The binder covers a patch of a liver-like fatty acid-binding protein from Phlebobranchia, where a helix with exposed hydrophobic and charged side chains lies beside a turn between two strands. Every structure and outcome here is computed by prediction, not measured.

Target: MVDAFLGTFVVETRNNFDGFMKGVGVPDEYIEIARKVFPTTEITKDGDSFTVKRIRPQKTTSNTFKLGEETEVETIKGDKVKVTINMVGSQMVTKGENYCVTTEMDGGKLKETITLKGHTLTRWSKRA

Starting binder: SASSESEAEARRFLREILRIAERYFRRRGVSDAVIQRIKRQVYREFERKKPSLGPRQLVQALAQFIFDIMRRYRPRKQ

This is the structural model for those sequences.
Amino acid sequence: MVDAFLGTFVVETRNNFDGFMKGVGVPDEYIEIARKVFPTTEITKDGDSFTVKRIRPQKTTSNTFKLGEETEVETIKGDKVKVTINMVGSQMVTKGENYCVTTEMDGGKLKETITLKGHTLTRWSKRA
Amino acid sequence: SASSESEAEARRFLREILRIAERYFRRRGVSDAVIQRIKRQVYREFERKKPSLGPRQLVQALAQFIFDIMRRYRPRKQ
Repeated sequence: MVDAFLGTFVVETRNNFDGFMKGVGVPDEYIEIARKVFPTTEITKDGDSFTVKRIRPQKTTSNTFKLGEETEVETIKGDKVKVTINMVGSQMVTKGENYCVTTEMDGGKLKETITLKGHTLTRWSKRA
Repeated sequence: SASSESEAEARRFLREILRIAERYFRRRGVSDAVIQRIKRQVYREFERKKPSLGPRQLVQALAQFIFDIMRRYRPRKQ
């Protein structure tokens, strides 16, 4: 079930990207550049440990974690936040203070719903 | 690897992000001389990375490079 999320995914489409980025305080020039670059996410597993590599326009990060354990991730804005990552049904849910990412498969695409400081971005990534 | 068409796309992307970044630097009071130095630095980085990266990865790397420079000129943190 969680194995459905393993692989390399490239963002294809977004909903509310500019509104989200402005809402969380990203300056306009950063948004203008970031909108032109579609990030890649690589998710791998080794035993009960997962590694999520995010290749973003502003930074590449890698985070290794086990489900249910507190870990530190960088938000899409680049802030560090403590989260716990769990499976809830068929969804992978990353939850921290004022930050939540719900990840699910949607028609073969990786769908991520990202809420940060009350602002929401949805994006769909194709398997690479 | 990169075709001449893919390289042309990466160069168009580079020109566009430099135009946006130049607007940012001018708003921050960065001098023309420093902006020209930054532009040369970014073009050198493009040429340095071009042989080893595909066009999509090159675009990603250039975006990260210019964002790192832009962060050096943001307002001072409290």

The binder's first helix lies along target Glu29 to Val37, and its third also reaches target Ile55 to Thr60. All mutations are in the binder.

## Round 1

We begin with p.Gln64Lys, p.Phe65Arg and p.Lys77Asn. Only Gln64 has steady contacts, lying along the target's turn and hydrogen-bonding to Arg56, Pro57 and Thr60. The set is likely a setback. Lys64 holds none of these, and neighbouring contacts with the turn also go, which probably explains the loss.

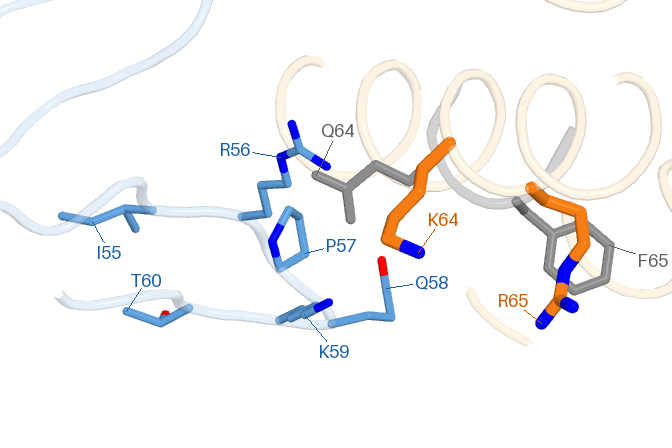
p.Gln64Lys and p.Phe65Arg by target Ile55 to Thr60, with old side chains gray, new ones orange and target residues blue. In every panel, a dashed line is a polar contact in that particular model; only those that persist from model to model count as bonds in the text.

## Round 2

p.Gln64Thr comes with p.Phe67Tyr, whose original ring sits among target Tyr30, Ile33, Ala34, Pro57 and Gln58. With both, the complex is predicted to be much less stable. The binder shifts: Tyr67 hydrogen-bonds to target Tyr30 but leaves the turn, and Thr64 makes no hydrogen bonds. Either could be responsible.

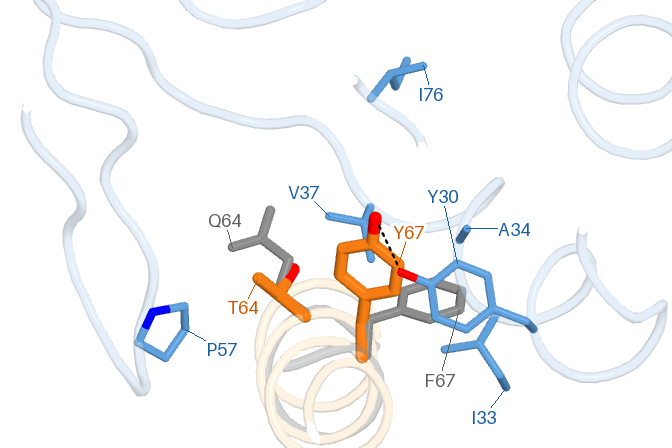
p.Phe67Tyr and p.Gln64Thr near target Tyr30, Val37 and Pro57, with the old binder superposed on the new pose.

## Round 3

p.Val59Thr changes a residue grazing target Val37, and p.Gln64Asp replaces the hydrogen-bonding glutamine. The modelled binder ends up binding about as well as before. Asp64 forms a salt bridge with target Arg56, perhaps offsetting the lost bonds.

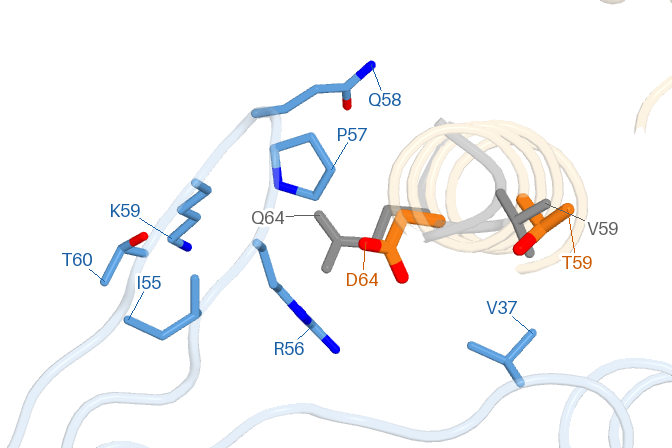
p.Gln64Asp and p.Val59Thr near target Val37, Arg56 and Pro57.

## Round 4

p.Arg27Lys alters a salt-bridge partner of target Glu29, and p.Met70Tyr a residue resting on target Glu29, Tyr30 and Ile33. Against the running best, still the start, the pair is predicted to make a far poorer binder. No reliable placement emerges; a rigid ring may not fit where flexible methionine does.

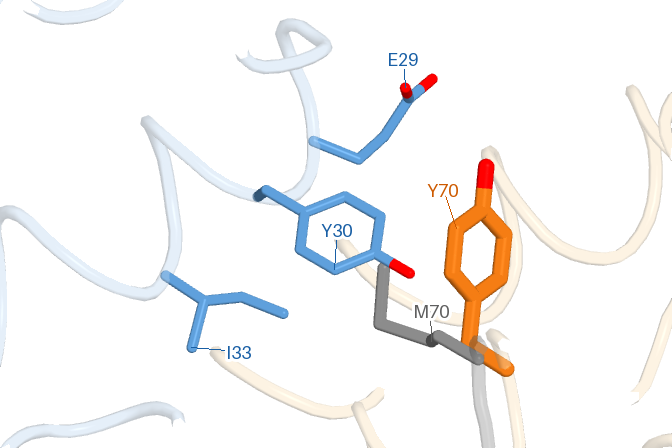
p.Met70Tyr by target Glu29, Tyr30 and Ile33, overlaid on the earlier pose.

## Round 5

p.Tyr24Lys removes a ring from target Glu29 and Tyr30, while p.Arg71Ala removes a side chain bonded to the target's Gln58 backbone. As a result, much predicted affinity is lost. The binder's position becomes uncertain, possibly because both helices lose support together.

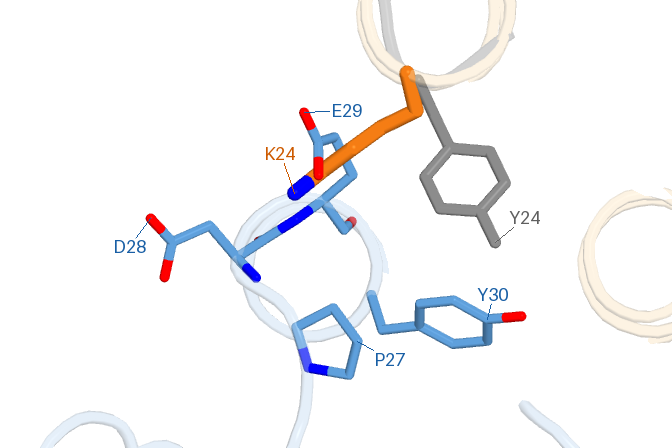
p.Tyr24Lys by target Pro27 to Tyr30, overlaid on the earlier pose.

## Round 6

p.Ala10Val is away from the interface; p.Gln60Phe replaces a residue leaning on target Val37 and Ile55. The pair is likely an improvement, and becomes the running best. Phe60 lies against target Ile55, Arg56 and Pro57, while Val10 makes no steady contact. Burying nonpolar surface plausibly outweighs the backbone hydrogen bonds that binder Gln64 gives up.

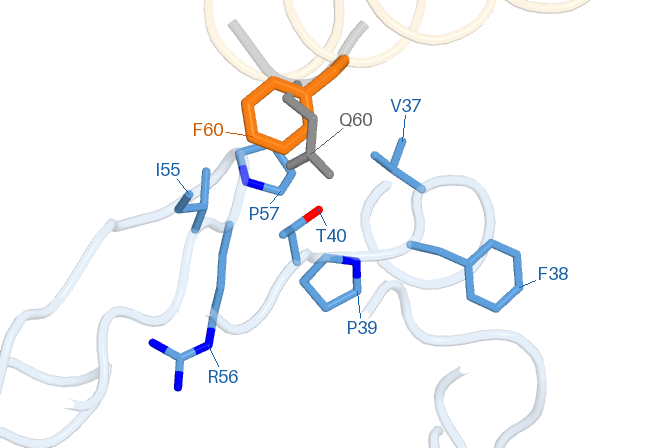
p.Gln60Phe among target Val37, Phe38, Ile55, Arg56 and Pro57.

## Round 7

Next are p.Phe13His, p.Glu16Lys and p.Phe67Tyr. Phe13 covers target Lys36 and Val37, Glu16 brushes target Lys36, and Phe67 bridges helix and turn. With these, the computed complex is far less stable. There is no dependable pose, though a buried hydroxyl or repulsion from target Lys36 could contribute.

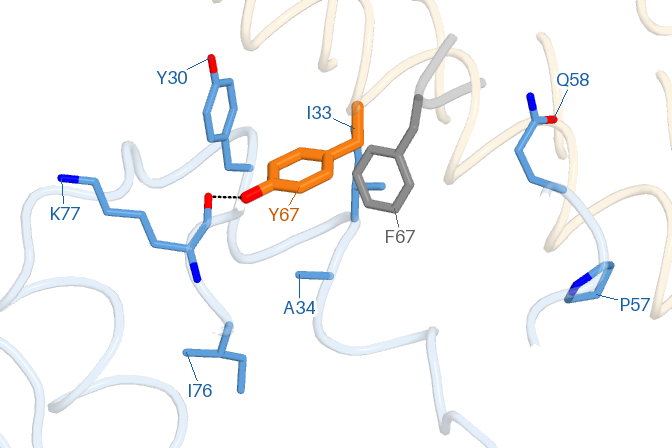
p.Phe67Tyr near target Tyr30, Ile33, Ala34 and Pro57.

## Round 8

p.Phe13Asn takes the ring off target Lys36 and Val37. It comes with p.Gln64Arg, where glutamine now touches only target Pro57, and p.Arg74Glu, at the fringe of target Tyr30. The binder is expected to bind better, and all three are kept.

Arg64 hydrogen-bonds to target Thr60 and the Arg56 backbone, and Glu74 to target Tyr30. Asn13 loses contact, but binder Ile17 now meets target Lys36. Arginine's reach and branched hydrogen-bond donors may suit the turn where lysine did not, although the credit cannot be divided.

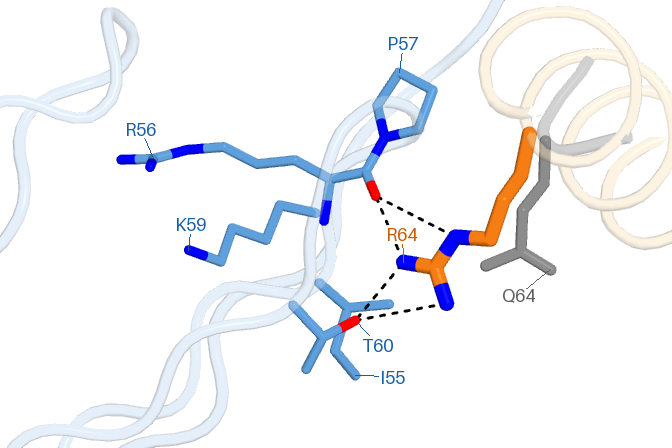
p.Gln64Arg beside target Arg56, Pro57 and Thr60.

## Round 9

p.Arg23Lys changes a residue paired with target Glu29 and Glu32; p.Phe60Lys replaces a ring now nestled among target Val37, Phe38 and Ile55 to Pro57. Against the running best, this is predicted to be a much poorer binder. Lys23 keeps only Glu32. Lys60 hydrogen-bonds to target Thr40 and the Phe38 backbone but abandons the turn, probably a bad exchange for aromatic packing.

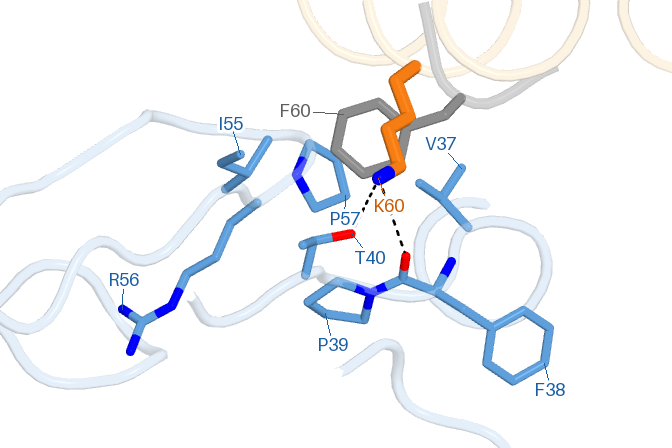
p.Phe60Lys near target Val37, Phe38, Thr40 and Ile55.

## Round 10

p.Arg23Ile, p.Phe60Leu and p.Arg71Ile put aliphatic side chains in place of that ring and of the arginines holding the target's glutamates and Gln58 backbone. Predicted affinity falls sharply. The binder finds no convincing seat, perhaps because isoleucine cannot replace either arginine's polar bonds.

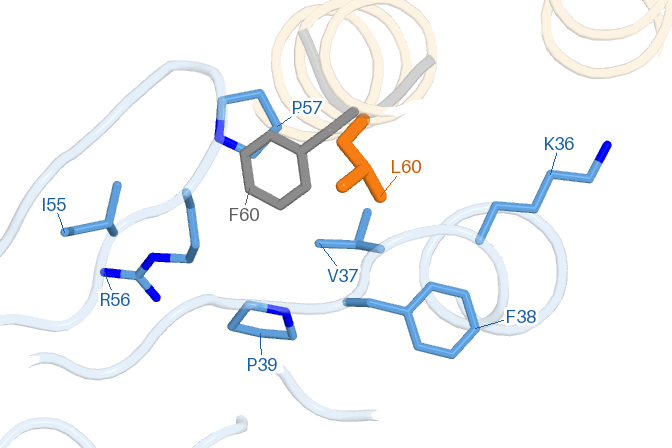
p.Phe60Leu near target Val37, Phe38, Ile55 and Pro57.

## Round 11

p.Arg23Tyr, p.Tyr24Val and p.Arg27Lys rework the cluster facing target Glu29, Tyr30 and Glu32. This is likely a major setback. Tyr23 and Lys27 make no steady contact, and Val24 reaches only Glu29. Binder Arg28 gains a hydrogen bond to target Tyr30, apparently too little to replace the salt bridges and ring packing.

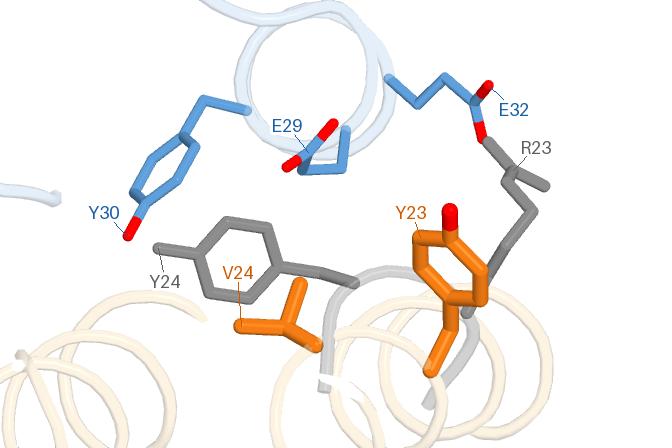
p.Tyr24Val and p.Arg23Tyr facing target Glu29, Tyr30 and Glu32.

## Round 12

p.Ile20Val shortens a side chain on target Glu29, Glu32 and Ile33, while p.Phe60Tyr and p.Phe67Ala alter the rings flanking target Pro57. The complex is predicted to be much less stable. No trustworthy pose results; stripping hydrophobic bulk from around target Ile33 is a plausible cause, leaving Tyr60 hard to judge.

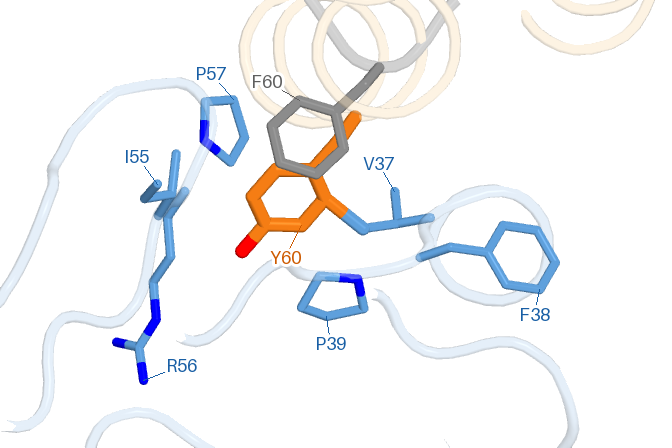
p.Phe60Tyr near target Val37, Phe38, Ile55 and Pro57.

## Round 13

p.Ile20Asn and p.Met70Val change residues covering target Glu29 and Ile33, and p.Arg23His changes the glutamates' partner. The modelled binder ends up binding far worse. Its placement is unresolved, but smaller or more polar side chains presumably cover Ile33 poorly, and histidine is mostly uncharged.

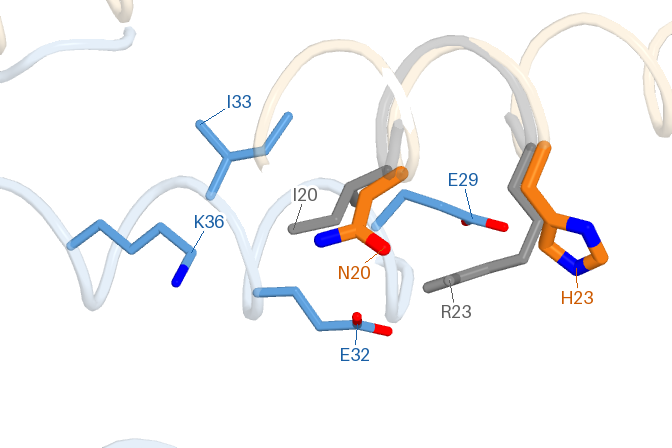
p.Ile20Asn and p.Arg23His by target Glu29, Glu32 and Ile33, overlaid on the earlier pose.

## Round 14

p.Tyr24Val and p.Arg71Glu alter residues touching target Tyr30, and p.Phe60Met replaces the ring between target Val37 and Ile55. The prediction is a far poorer binder than the running best. Val24 misses Tyr30, and Glu71 only skims it and cannot donate arginine's bond to the target's Gln58 backbone. Met60 still packs but leaves target Phe38 and Ile55. These losses probably accumulate.

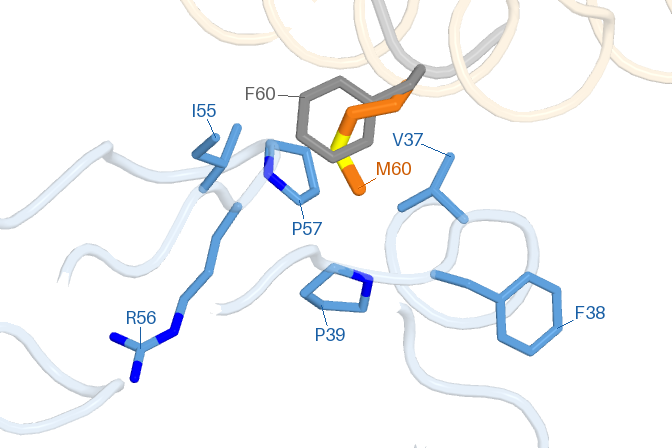
p.Phe60Met near target Val37, Pro39, Arg56 and Pro57.

## Round 15

p.Ile17Met changes a residue against target Ile33 and Lys36; p.Arg56Thr changes one with no steady contact. Predicted affinity is gained, and both are carried forward. Met17 keeps the same partners, and binder Arg64 adds contact with target Lys59. Methionine may fit more closely, but the contacts do not really explain the gain.

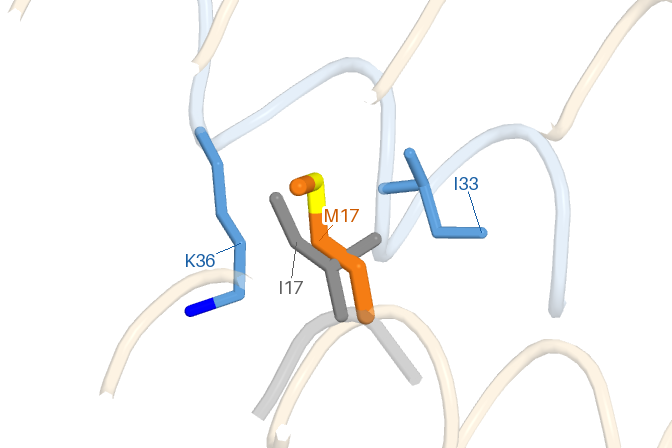
p.Ile17Met against target Ile33 and Lys36.

## Round 16

p.Gly54Asn and p.Phe65Arg both replace residues that stay clear of the target. They are likely a wash, and are not kept. The new side chains also stay clear, which hints that Arg65 was not the trouble in round 1.

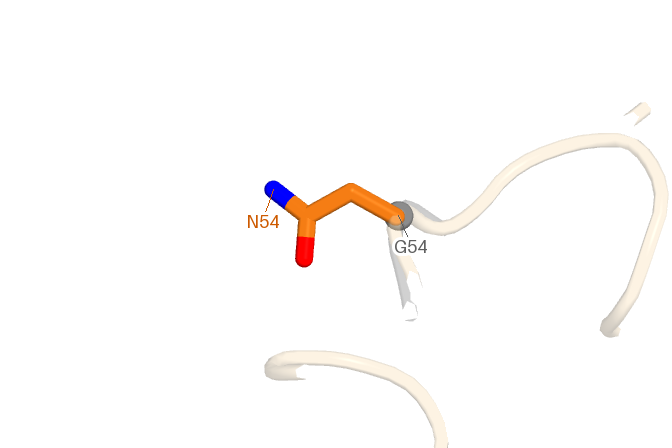
p.Gly54Asn, with no target residue close enough to draw.

## Round 17

p.Arg23Lys, p.Ala63Ile and p.Phe67Tyr change residues contacting target Glu32, target Val37 and the helix–turn junction, respectively. The complex is expected to be far less stable. Lys23 keeps its salt bridge. Ile63 meets target Ile33 and Pro57, while Tyr67 bonds to the target's Tyr30 and Ala34 backbone and leaves the turn. Crowding may be displacing the ring.

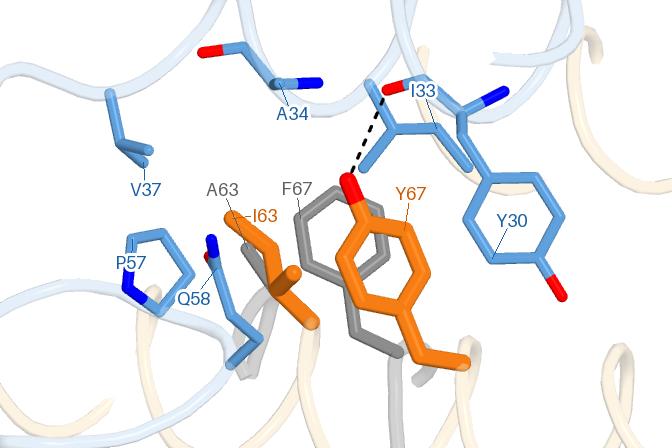
p.Phe67Tyr and p.Ala63Ile near target Tyr30, Ile33, Ala34 and Pro57.

## What the target wants

The overall best comes from round 15 and is predicted to bind far better than the start. It carries p.Ala10Val, p.Phe13Asn, p.Ile17Met, p.Arg56Thr, p.Gln60Phe, p.Gln64Arg and p.Arg74Glu.

Final binder: SASSESEAEVRRNLREMLRIAERYFRRRGVSDAVIQRIKRQVYREFERKKPSLGPTQLVFALARFIFDIMRRYEPRKQ

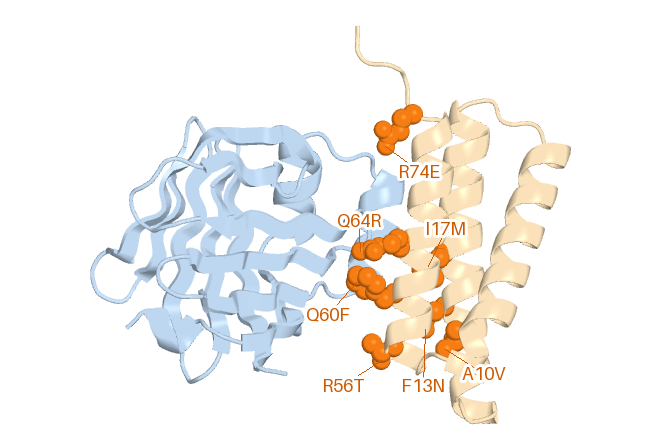
The final complex, target pale blue and binder pale orange, with side chains that differ from the start as orange spheres.

The predictions favor a hydrophobic centre, with binder Met17, Ile20, Phe67 and Met70 around target Ile33, Tyr24 on target Tyr30, and Phe60 between target Val37 and the turn. At the rim they favor binder Arg23 and Arg27 opposite target Glu32 and Glu29, and glutamates at 16 and 74 for target Lys36 and Tyr30. The turn's backbone seems to suit long hydrogen-bond donors, binder Arg64 and Arg71, although aspartate at 64 was tolerated earlier.

Since mutations always came in groups, the warnings are inferences. The predictions argue against shrinking the central side chains, replacing binder Phe60 or Tyr24, or giving up the arginines at 23, 27 and 71. They also discourage tyrosine at 67, since every variant carrying it fares much worse, even when it makes new hydrogen bonds.